# Side-chain chemistry at an antibody interface with a DUF86 protein

The site considered here, on a DUF86 domain-containing protein from Methylocystaceae, poses a problem of mixed chemistry. Its largely helical surface places basic and acidic side chains among methionines, leucines and other nonpolar residues. A binder has to cover the nonpolar surface while compensating any charged groups that it removes from water.

Target sequence: MRRKTPLAPVGHMLESAVLALSYVEGMSKDDFVADRRTRQAVVMNLLIIGEMAGRLARDHNEFCAKYPDAPWLKMTSMRNRIAHGYFELDLDIVWDTVNYSLPELIAFLEPIHKELLRQDSRC

Starting antibody Fv: VH: EVQLVESGGGLVQPGGSLRLSCAASGFTFSDYYMHWVRQAPGKGLEWVARIDPEVDDTRYADSVKGRFTISADTSKNTAYLQMNSLRAEDTAVYYCARSESFGIPFRSNLDYWGQGTLVTVSS VL: DIQMTQSPSSLSASVGDRVTITCRASQDLIRGRITKLAWYQQKPGKAPKLLIYWADKLQSGVPSRFSGSGSGTDFTLTISSLQPEDFATYYCQQSVYTPFTFGQGTKVEIK

In silico complex, binder last:
Amino acid sequence: MRRKTPLAPVGHMLESAVLALSYVEGMSKDDFVADRRTRQAVVMNLLIIGEMAGRLARDHNEFCAKYPDAPWLKMTSMRNRIAHGYFELDLDIVWDTVNYSLPELIAFLEPIHKELLRQDSRC
Amino acid sequence: EVQLVESGGGLVQPGGSLRLSCAASGFTFSDYYMHWVRQAPGKGLEWVARIDPEVDDTRYADSVKGRFTISADTSKNTAYLQMNSLRAEDTAVYYCARSESFGIPFRSNLDYWGQGTLVTVSS
Amino acid sequence: DIQMTQSPSSLSASVGDRVTITCRASQDLIRGRITKLAWYQQKPGKAPKLLIYWADKLQSGVPSRFSGSGSGTDFTLTISSLQPEDFATYYCQQSVYTPFTFGQGTKVEIK
Repeated sequence: MRRKTPLAPVGHMLESAVLALSYVEGMSKDDFVADRRTRQAVVMNLLIIGEMAGRLARDHNEFCAKYPDAPWLKMTSMRNRIAHGYFELDLDIVWDTVNYSLPELIAFLEPIHKELLRQDSRC
Repeated sequence: EVQLVESGGGLVQPGGSLRLSCAASGFTFSDYYMHWVRQAPGKGLEWVARIDPEVDDTRYADSVKGRFTISADTSKNTAYLQMNSLRAEDTAVYYCARSESFGIPFRSNLDYWGQGTLVTVSS
Repeated sequence: DIQMTQSPSSLSASVGDRVTITCRASQDLIRGRITKLAWYQQKPGKAPKLLIYWADKLQSGVPSRFSGSGSGTDFTLTISSLQPEDFATYYCQQSVYTPFTFGQGTKVEIK
């Protein structure tokens, strides 16, 4: 029987945020714009973050309600914009999201993920 | 060129209602939070409300909660502030302002402001 | 709510002076890599204008004589050489969570 907790979606969000940030390490914005492979890898991780936020909002509404300052709905919207408009994405906004939003998201999710792991291990 | 133009201010009696509009141009409306910030005569700035036009997420200052409603019409690139049960202390110049909301929007720098519209609540 | 306290309430200065305004937050404004503090300038009868965001980043089009510093709870706006157009009221603002509170303002006047 599979357990339905926010652990897996939160873990996936955190992993994807860390990966996306690592992919741009040492890059300038101009380097990023010129590097199609890195751009595609980053955008895929942003899509995963948005998909998992949507899953949390649908399946773990009480969990999301504990953190009303987190932009759950907007992260869900980001997934939809990527899926339906990838070739029209503003690379300046993608760059700013990775460099300025993902560090805040990581700092927000890390203590939550650790607590979820602790709770799960008491099974 | 980014422009924000407020309208709808005027003189109203206590207990009355008034609707402010903020017409936006020069940017993608759904990529920005729209805010209302007010300034009573001779006083400082007070944040009032914000809306995310893309997902219809709203937040209010406690001083206006239950009396004011922020809304947006993305087809007209316009934000609104419906003010009900007006009081003397609501007398102020009301500014609209924007902040970036794309991606994972932990940011709320008010990078462009309108010129304001005066609301006077007096017998 | 996060309270924002500015000091001084007003000051008088001459053109060419170095001016320093302070802002204190009731809570730490650091989130990830960003300090969520902005500075605004407002001239009489005009809308506020963003000067500094994230505590120390200069907004596009703002003269380099403006700078911001500080982290955590204590912040400073500095005008290195005051110009005639800089006589205005300055506000700090936190953007950590709503309500996005402003300081009380600091009026910079001609001596």

The prefixes H: and L: mark the antibody's heavy and light chains, and unprefixed residues belong to the target. Numbering is sequential along each chain. All structures and outcomes are computed rather than measured, so every statement about binding is a prediction drawn from a modeled interface. Each variant is made from, and compared with, the best design so far, called the incumbent.

## H:D52W

The H:D52W variant is predicted to bind far more weakly than the starting design. In CDR-H2, H:Asp52 lies against Lys74 and forms a salt bridge with it. Tryptophan removes the charge and adds a bulky ring, and the complex can no longer be modeled reliably. Either change could be responsible.

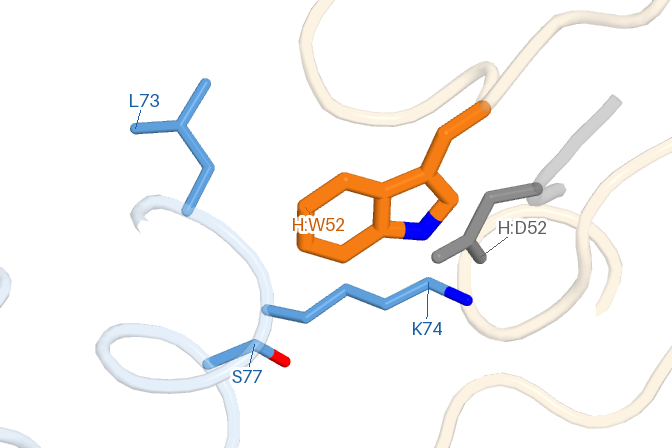
H:D52W beside Leu73, Lys74 and Ser77, with the old side chain in gray, the new one in orange and target residues in blue. The close-ups each come from a single predicted structure, whose polar contacts are dashed; the text counts only contacts that most of the models share.

## H:I104F

With H:I104F in CDR-H3, the design ranks lower. H:Ile104 rests against Met75, Met78, Thr97 and Ser101, and its backbone hydrogen-bonds to Ser101. Phenylalanine keeps those neighbors and also reaches Ile49, Leu102 and Leu105, but loses the hydrogen bond. The ring may fit less comfortably despite touching more of the target.

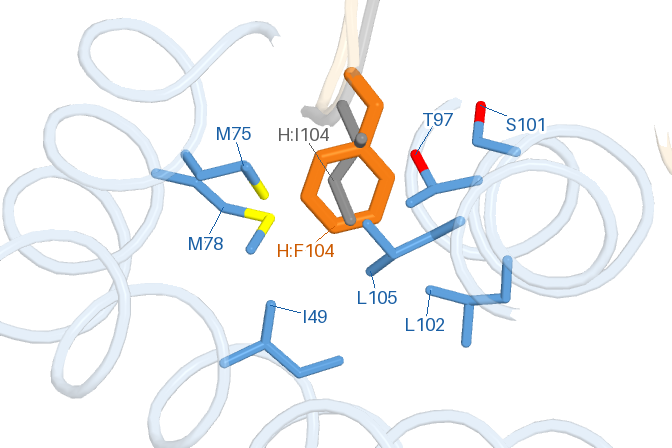
H:I104F among Ile49, Met75, Met78, Thr97, Ser101, Leu102 and Leu105.

## L:G32Y

The CDR-L1 mutation L:G32Y brings a large predicted loss. L:Gly32 only grazes Pro103 and Glu104, and the tyrosine variant has no dependable placement on the target. The position may lack room for a large side chain, or the loop may need a backbone conformation that glycine adopts most easily.

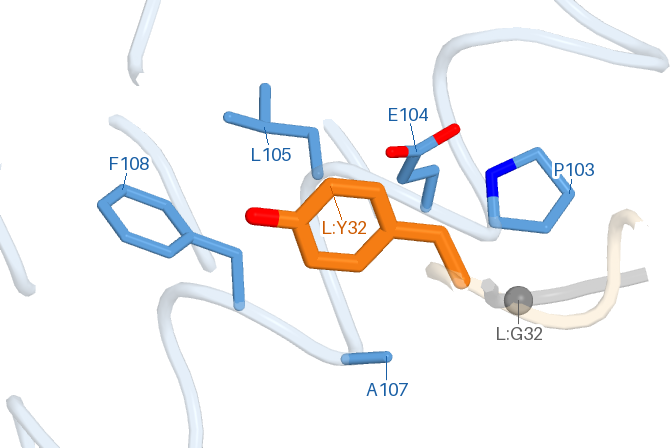
L:G32Y laid onto the incumbent's pose, near Pro103, Glu104, Ala107 and Phe108.

## H:S30H

The H:S30H variant ranks about level with the incumbent and is not retained. In CDR-H1, the backbone of H:Ser30 hydrogen-bonds to Lys74, whereas histidine bonds to Arg81. One polar contact appears to substitute for the other.

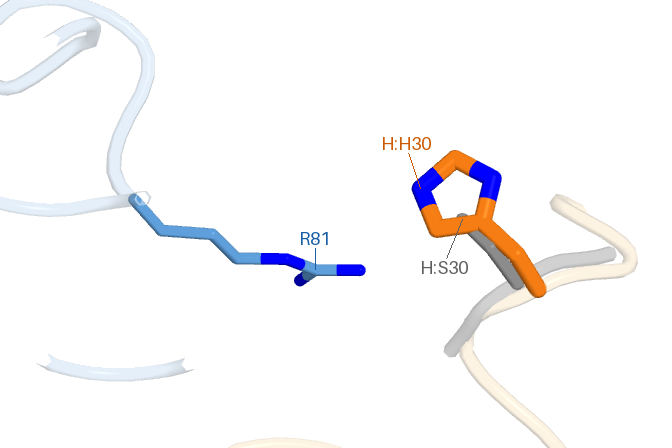
H:S30H shown with Arg81.

## H:P105D

The calculation strongly disfavors H:P105D. In CDR-H3, H:Pro105 lies against Pro71 and Lys74, while aspartate merely brushes Pro71 and forms no salt bridge with the lysine. A plausible cost is that of holding an unpaired carboxylate in the interface, partly shielded from water.

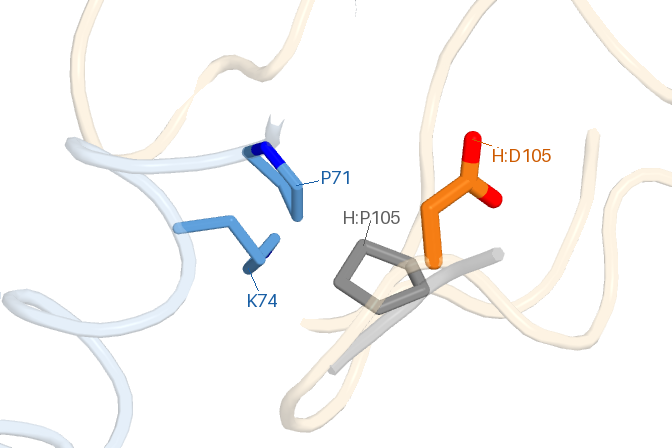
H:P105D next to Pro71 and Lys74.

## L:R33Q

The L:R33Q variant is expected to be a weaker binder. From CDR-L1, L:Arg33 extends across Leu21 and Pro103 and hydrogen-bonds to the backbone of Asn99. Glutamine maintains no contact with the target, perhaps because it is too short to span the same surface.

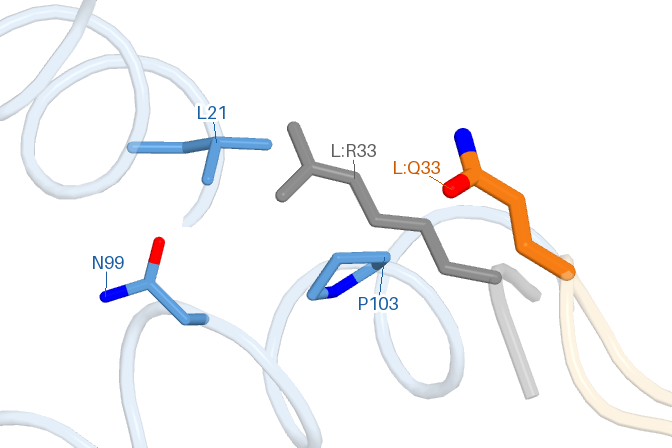
L:R33Q with Leu21, Asn99 and Pro103.

## H:S101Q

In CDR-H3, H:S101Q produces a predicted loss. H:Ser101 hydrogen-bonds to Lys74 through both backbone and side chain. Glutamine still bonds to the lysine, but the backbone interaction disappears, as does a salt bridge between H:Arg107 and Asp96. The longer side chain may therefore shift the loop.

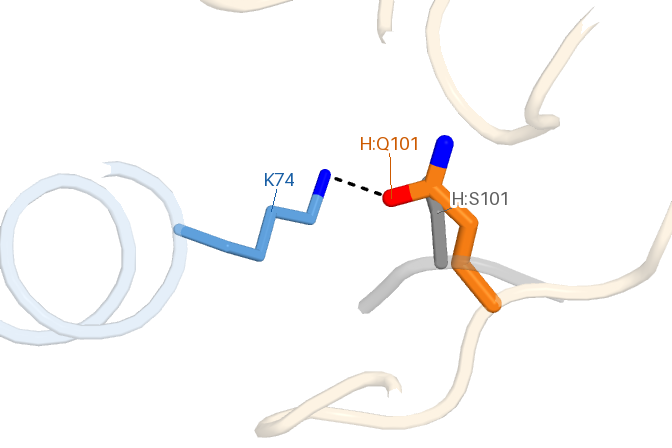
H:S101Q beside Lys74.

## L:R33L

The L:R33L variant ranks lower than the incumbent. Leucine preserves the arginine's contact with Pro103 but engages neither Leu21 nor the Asn99 backbone. In the starting design, a shorter side chain, whether polar or nonpolar, seems unable to replace arginine's combination of reach and hydrogen bonding.

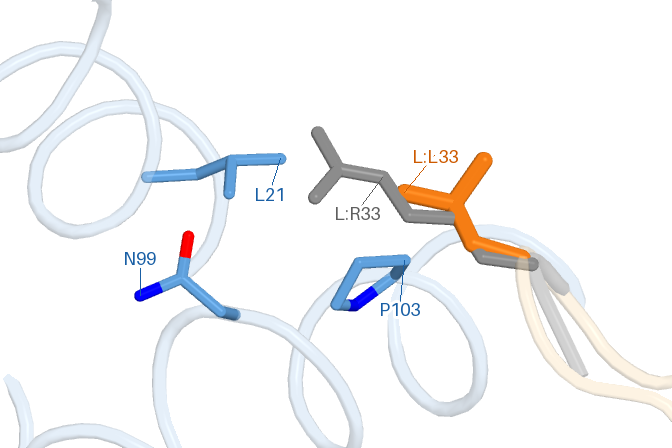
L:R33L with Leu21, Asn99 and Pro103.

## H:D31Y

With H:D31Y, the antibody is predicted to bind more weakly. H:Asp31 in CDR-H1 forms a salt bridge with Arg81, whereas tyrosine simply lies against that residue. Elsewhere, H:Phe102 gains contact with Leu89 and H:Val55 leaves Leu73. The new packing apparently does not repay the lost charge pairing.

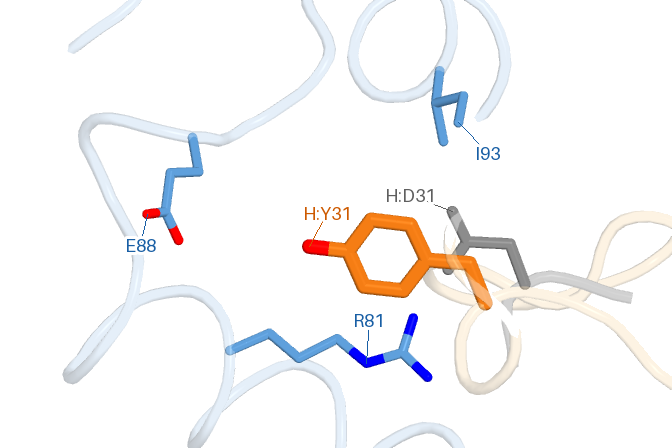
H:D31Y near Arg81, Glu88 and Ile93.

## H:D31I

At the same position, H:D31I gives a large predicted loss. Isoleucine cannot reproduce the salt bridge to Arg81, and no convincing bound arrangement emerges. Together with the tyrosine result, this suggests that the negative charge matters here.

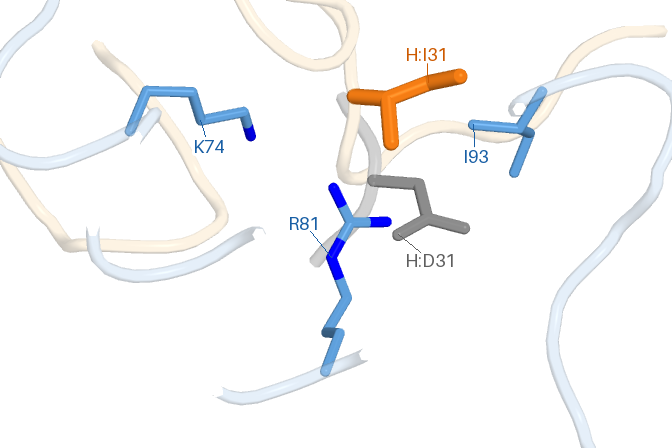
H:D31I near Lys74, Arg81 and Ile93.

## H:F106Q

The H:F106Q variant is expected to be a much weaker binder. The ring of H:Phe106 in CDR-H3 nestles among Pro71, Ser101, Glu104 and Leu105. With glutamine, the antibody's position on the target becomes uncertain, probably because a flexible polar amide cannot replace that broad nonpolar surface.

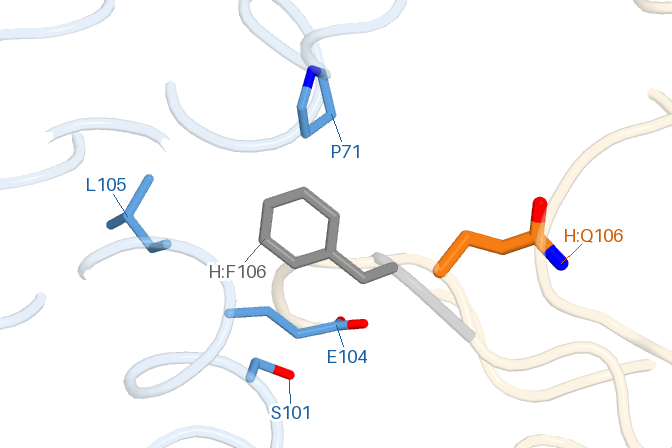
H:F106Q among Pro71, Ser101, Glu104 and Leu105.

## L:G32R

The L:G32R variant ranks far lower. Where glycine lightly touches Pro103 and Glu104, arginine could in principle pair with the glutamate, yet the calculation finds no trustworthy complex. Since tyrosine fares similarly, size or backbone geometry is a likelier cause than charge.

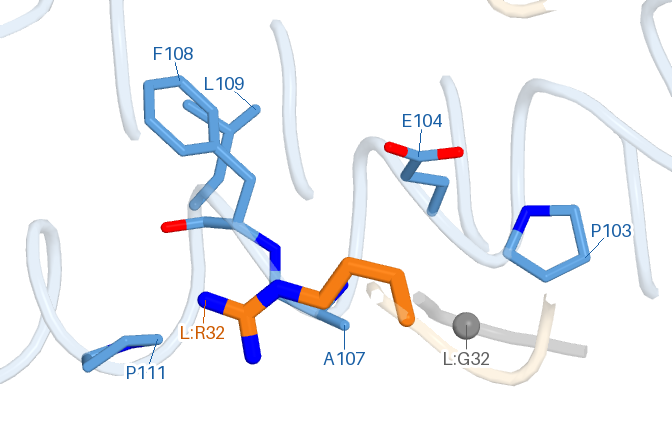
L:G32R laid onto the incumbent's pose, near Pro103, Glu104, Ala107 and Phe108.

## H:P105G

The H:P105G variant is predicted to bind more tightly and replaces the starting design as the incumbent. Proline's packing against Pro71 and Lys74 gives way to glancing contact with those residues and Ser101. New packing appears between H:Arg59 and Pro68, H:Ile104 and Leu105, and L:Lys36 and Glu104. Meanwhile, H:Asp52 loses its packing against Lys74, H:Ile104 its backbone bond to Ser101, and H:Arg107 its salt bridge to Asp96.

Glycine may let the loop settle more favorably without the charge that aspartate introduces, although this mixed exchange of contacts establishes no clear cause.

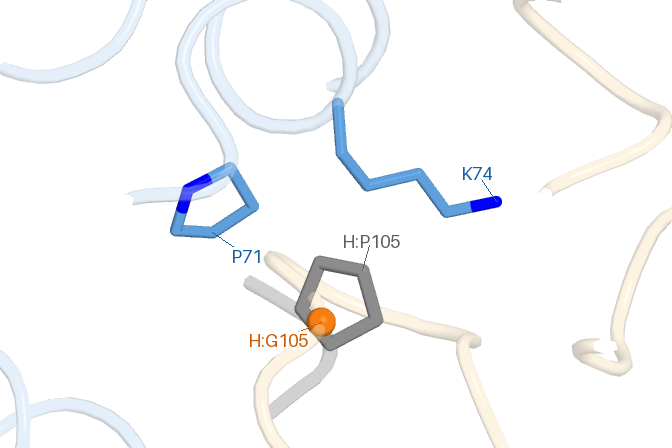
H:P105G next to Pro71 and Lys74.

## H:G103L

Added to H:P105G, the CDR-H3 mutation H:G103L yields a predicted gain and is carried forward. H:Gly103 only skims Lys74, Met78, Arg81, Ile93 and Thr97. Leucine fits against Met78, Ile93, Val94 and Thr97, and its backbone hydrogen-bonds to Thr97. It probably fills a largely nonpolar space that glycine leaves empty.

Around it, H:Asp52 again lies against Lys74, and H:Phe102 meets Asp96 and Thr97. Packing is lost between H:Arg59 and Pro68, H:Ile104 and Leu105, and L:Arg31 and Glu104.

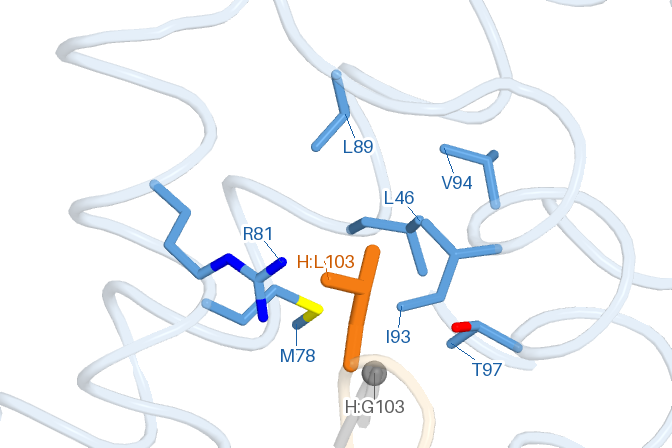
H:G103L among Leu46, Met78, Ile93, Val94 and Thr97.

## H:L103N

The H:L103N variant is strongly disfavored by the calculation. Of leucine's partners, asparagine retains only Ile93. The backbone bond from H:Ser30 to Lys74 also disappears, along with the packing of H:Asp52 against Lys74 and H:Phe102 against Thr97, although L:Arg31 gains contact with Glu104 and L:Arg33 with Pro103. Because asparagine is close to leucine in size, nonpolar character appears to be what suits this position, and leucine stays.

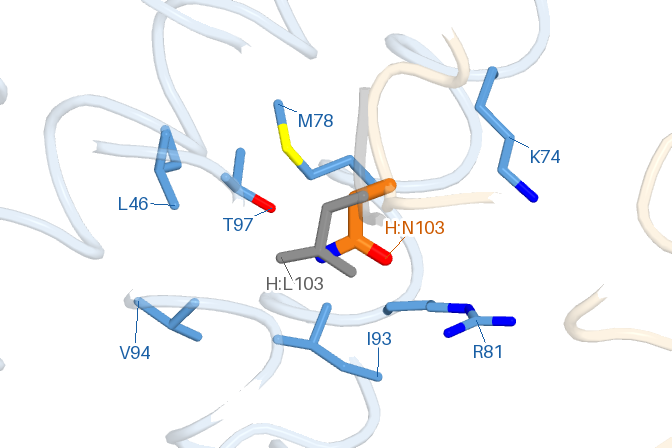
H:L103N among Leu46, Met78, Ile93, Val94 and Thr97.

## L:R33P

Predicted binding is essentially unchanged by L:R33P, so the incumbent stands. In this background, unlike the starting design, L:Arg33 has no persistent contact with the target. Proline rests against Pro103 while L:Ile34 loses its contact with that residue. The exchange may be neutral because arginine has less to lose here than when glutamine and leucine replace it.

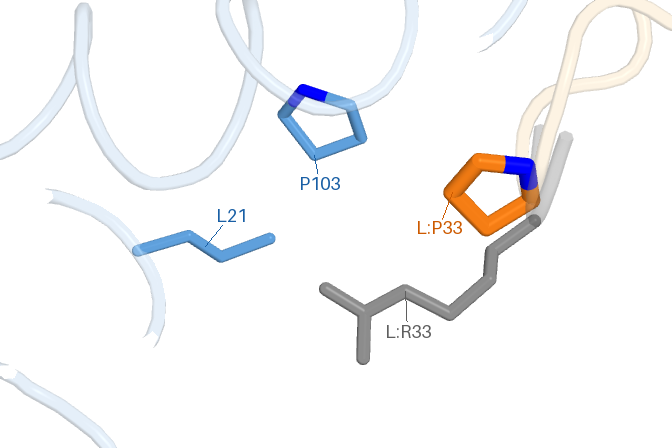
L:R33P with Leu21 and Pro103.

## H:R107Y

The H:R107Y variant is predicted to bind far more tightly and becomes the incumbent. No longer paired with Asp96, H:Arg107 in CDR-H3 makes only marginal contact with Tyr100 and Glu104, and tyrosine has no consistent target contact at all. Elsewhere, packing is gained between H:Phe106 and Ser101, L:Arg31 and Glu104, and L:Arg33 and Pro103. It is lost between H:Phe102 and Tyr100 and between H:Phe106 and Phe108, as is a backbone hydrogen bond from H:Gly105 to Ser101.

These contacts do not explain so large a gain. An indirect effect on loop conformation is one possibility.

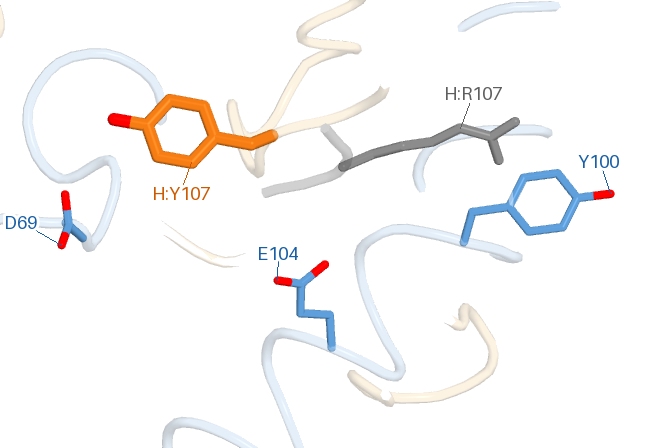
H:R107Y shown with Asp69, Tyr100 and Glu104.

## H:G103L, H:P105G and H:R107Y together

The best design overall carries these three CDR-H3 mutations. It ranks far higher than the starting antibody, and its interface is predicted with confidence.

Final sequence: VH: EVQLVESGGGLVQPGGSLRLSCAASGFTFSDYYMHWVRQAPGKGLEWVARIDPEVDDTRYADSVKGRFTISADTSKNTAYLQMNSLRAEDTAVYYCARSESFLIGFYSNLDYWGQGTLVTVSS VL: DIQMTQSPSSLSASVGDRVTITCRASQDLIRGRITKLAWYQQKPGKAPKLLIYWADKLQSGVPSRFSGSGSGTDFTLTISSLQPEDFATYYCQQSVYTPFTFGQGTKVEIK

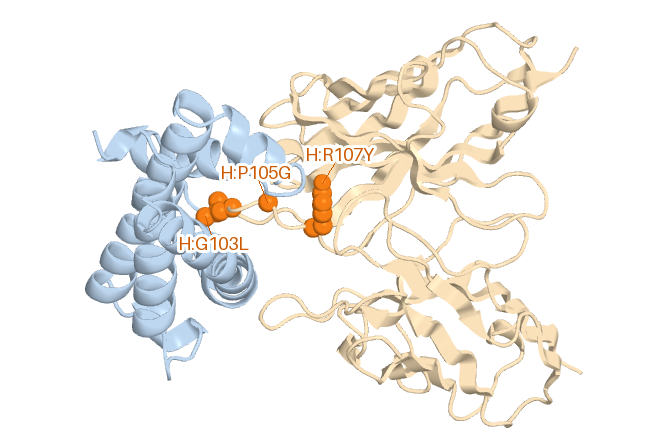
The whole final complex, with the target in pale blue, the binder in pale orange and the side chains that differ from the start as orange spheres.

The predictions favor a nonpolar center supplied by CDR-H3. H:Leu103 covers Met78, Ile93, Val94 and Thr97, H:Ile104 lies against Met75 and Met78, and H:Phe106 sits among Pro71, Ser101, Glu104 and Leu105. Aliphatic side chains suit the first two positions and an aromatic ring suits the third. H:Gly105 and H:Tyr107 are preferred despite making little or no direct contact, possibly because they help the loop present its other residues.

Around this center, the calculation favors complementary charge, with H:Asp31 facing Arg81 and H:Asp52 facing Lys74. H:Glu54 pairs with both basic residues, L:Lys36 pairs with Glu104, and L:Ile34 and L:Trp54 cover Tyr100, although no variant tests those positions. In CDR-L1, L:Gly32 is best left as glycine, and L:Arg33 is preferred to glutamine or leucine, with proline tolerated in a later background.

The predictions argue against replacing H:Asp31 or H:Asp52 with bulky neutral residues, putting polar amides in place of H:Leu103 or H:Phe106, introducing aspartate at H:105, or enlarging H:Ile104 to phenylalanine. Added bulk at the interface is favored where it appears to fill vacant nonpolar space, as H:Leu103 does.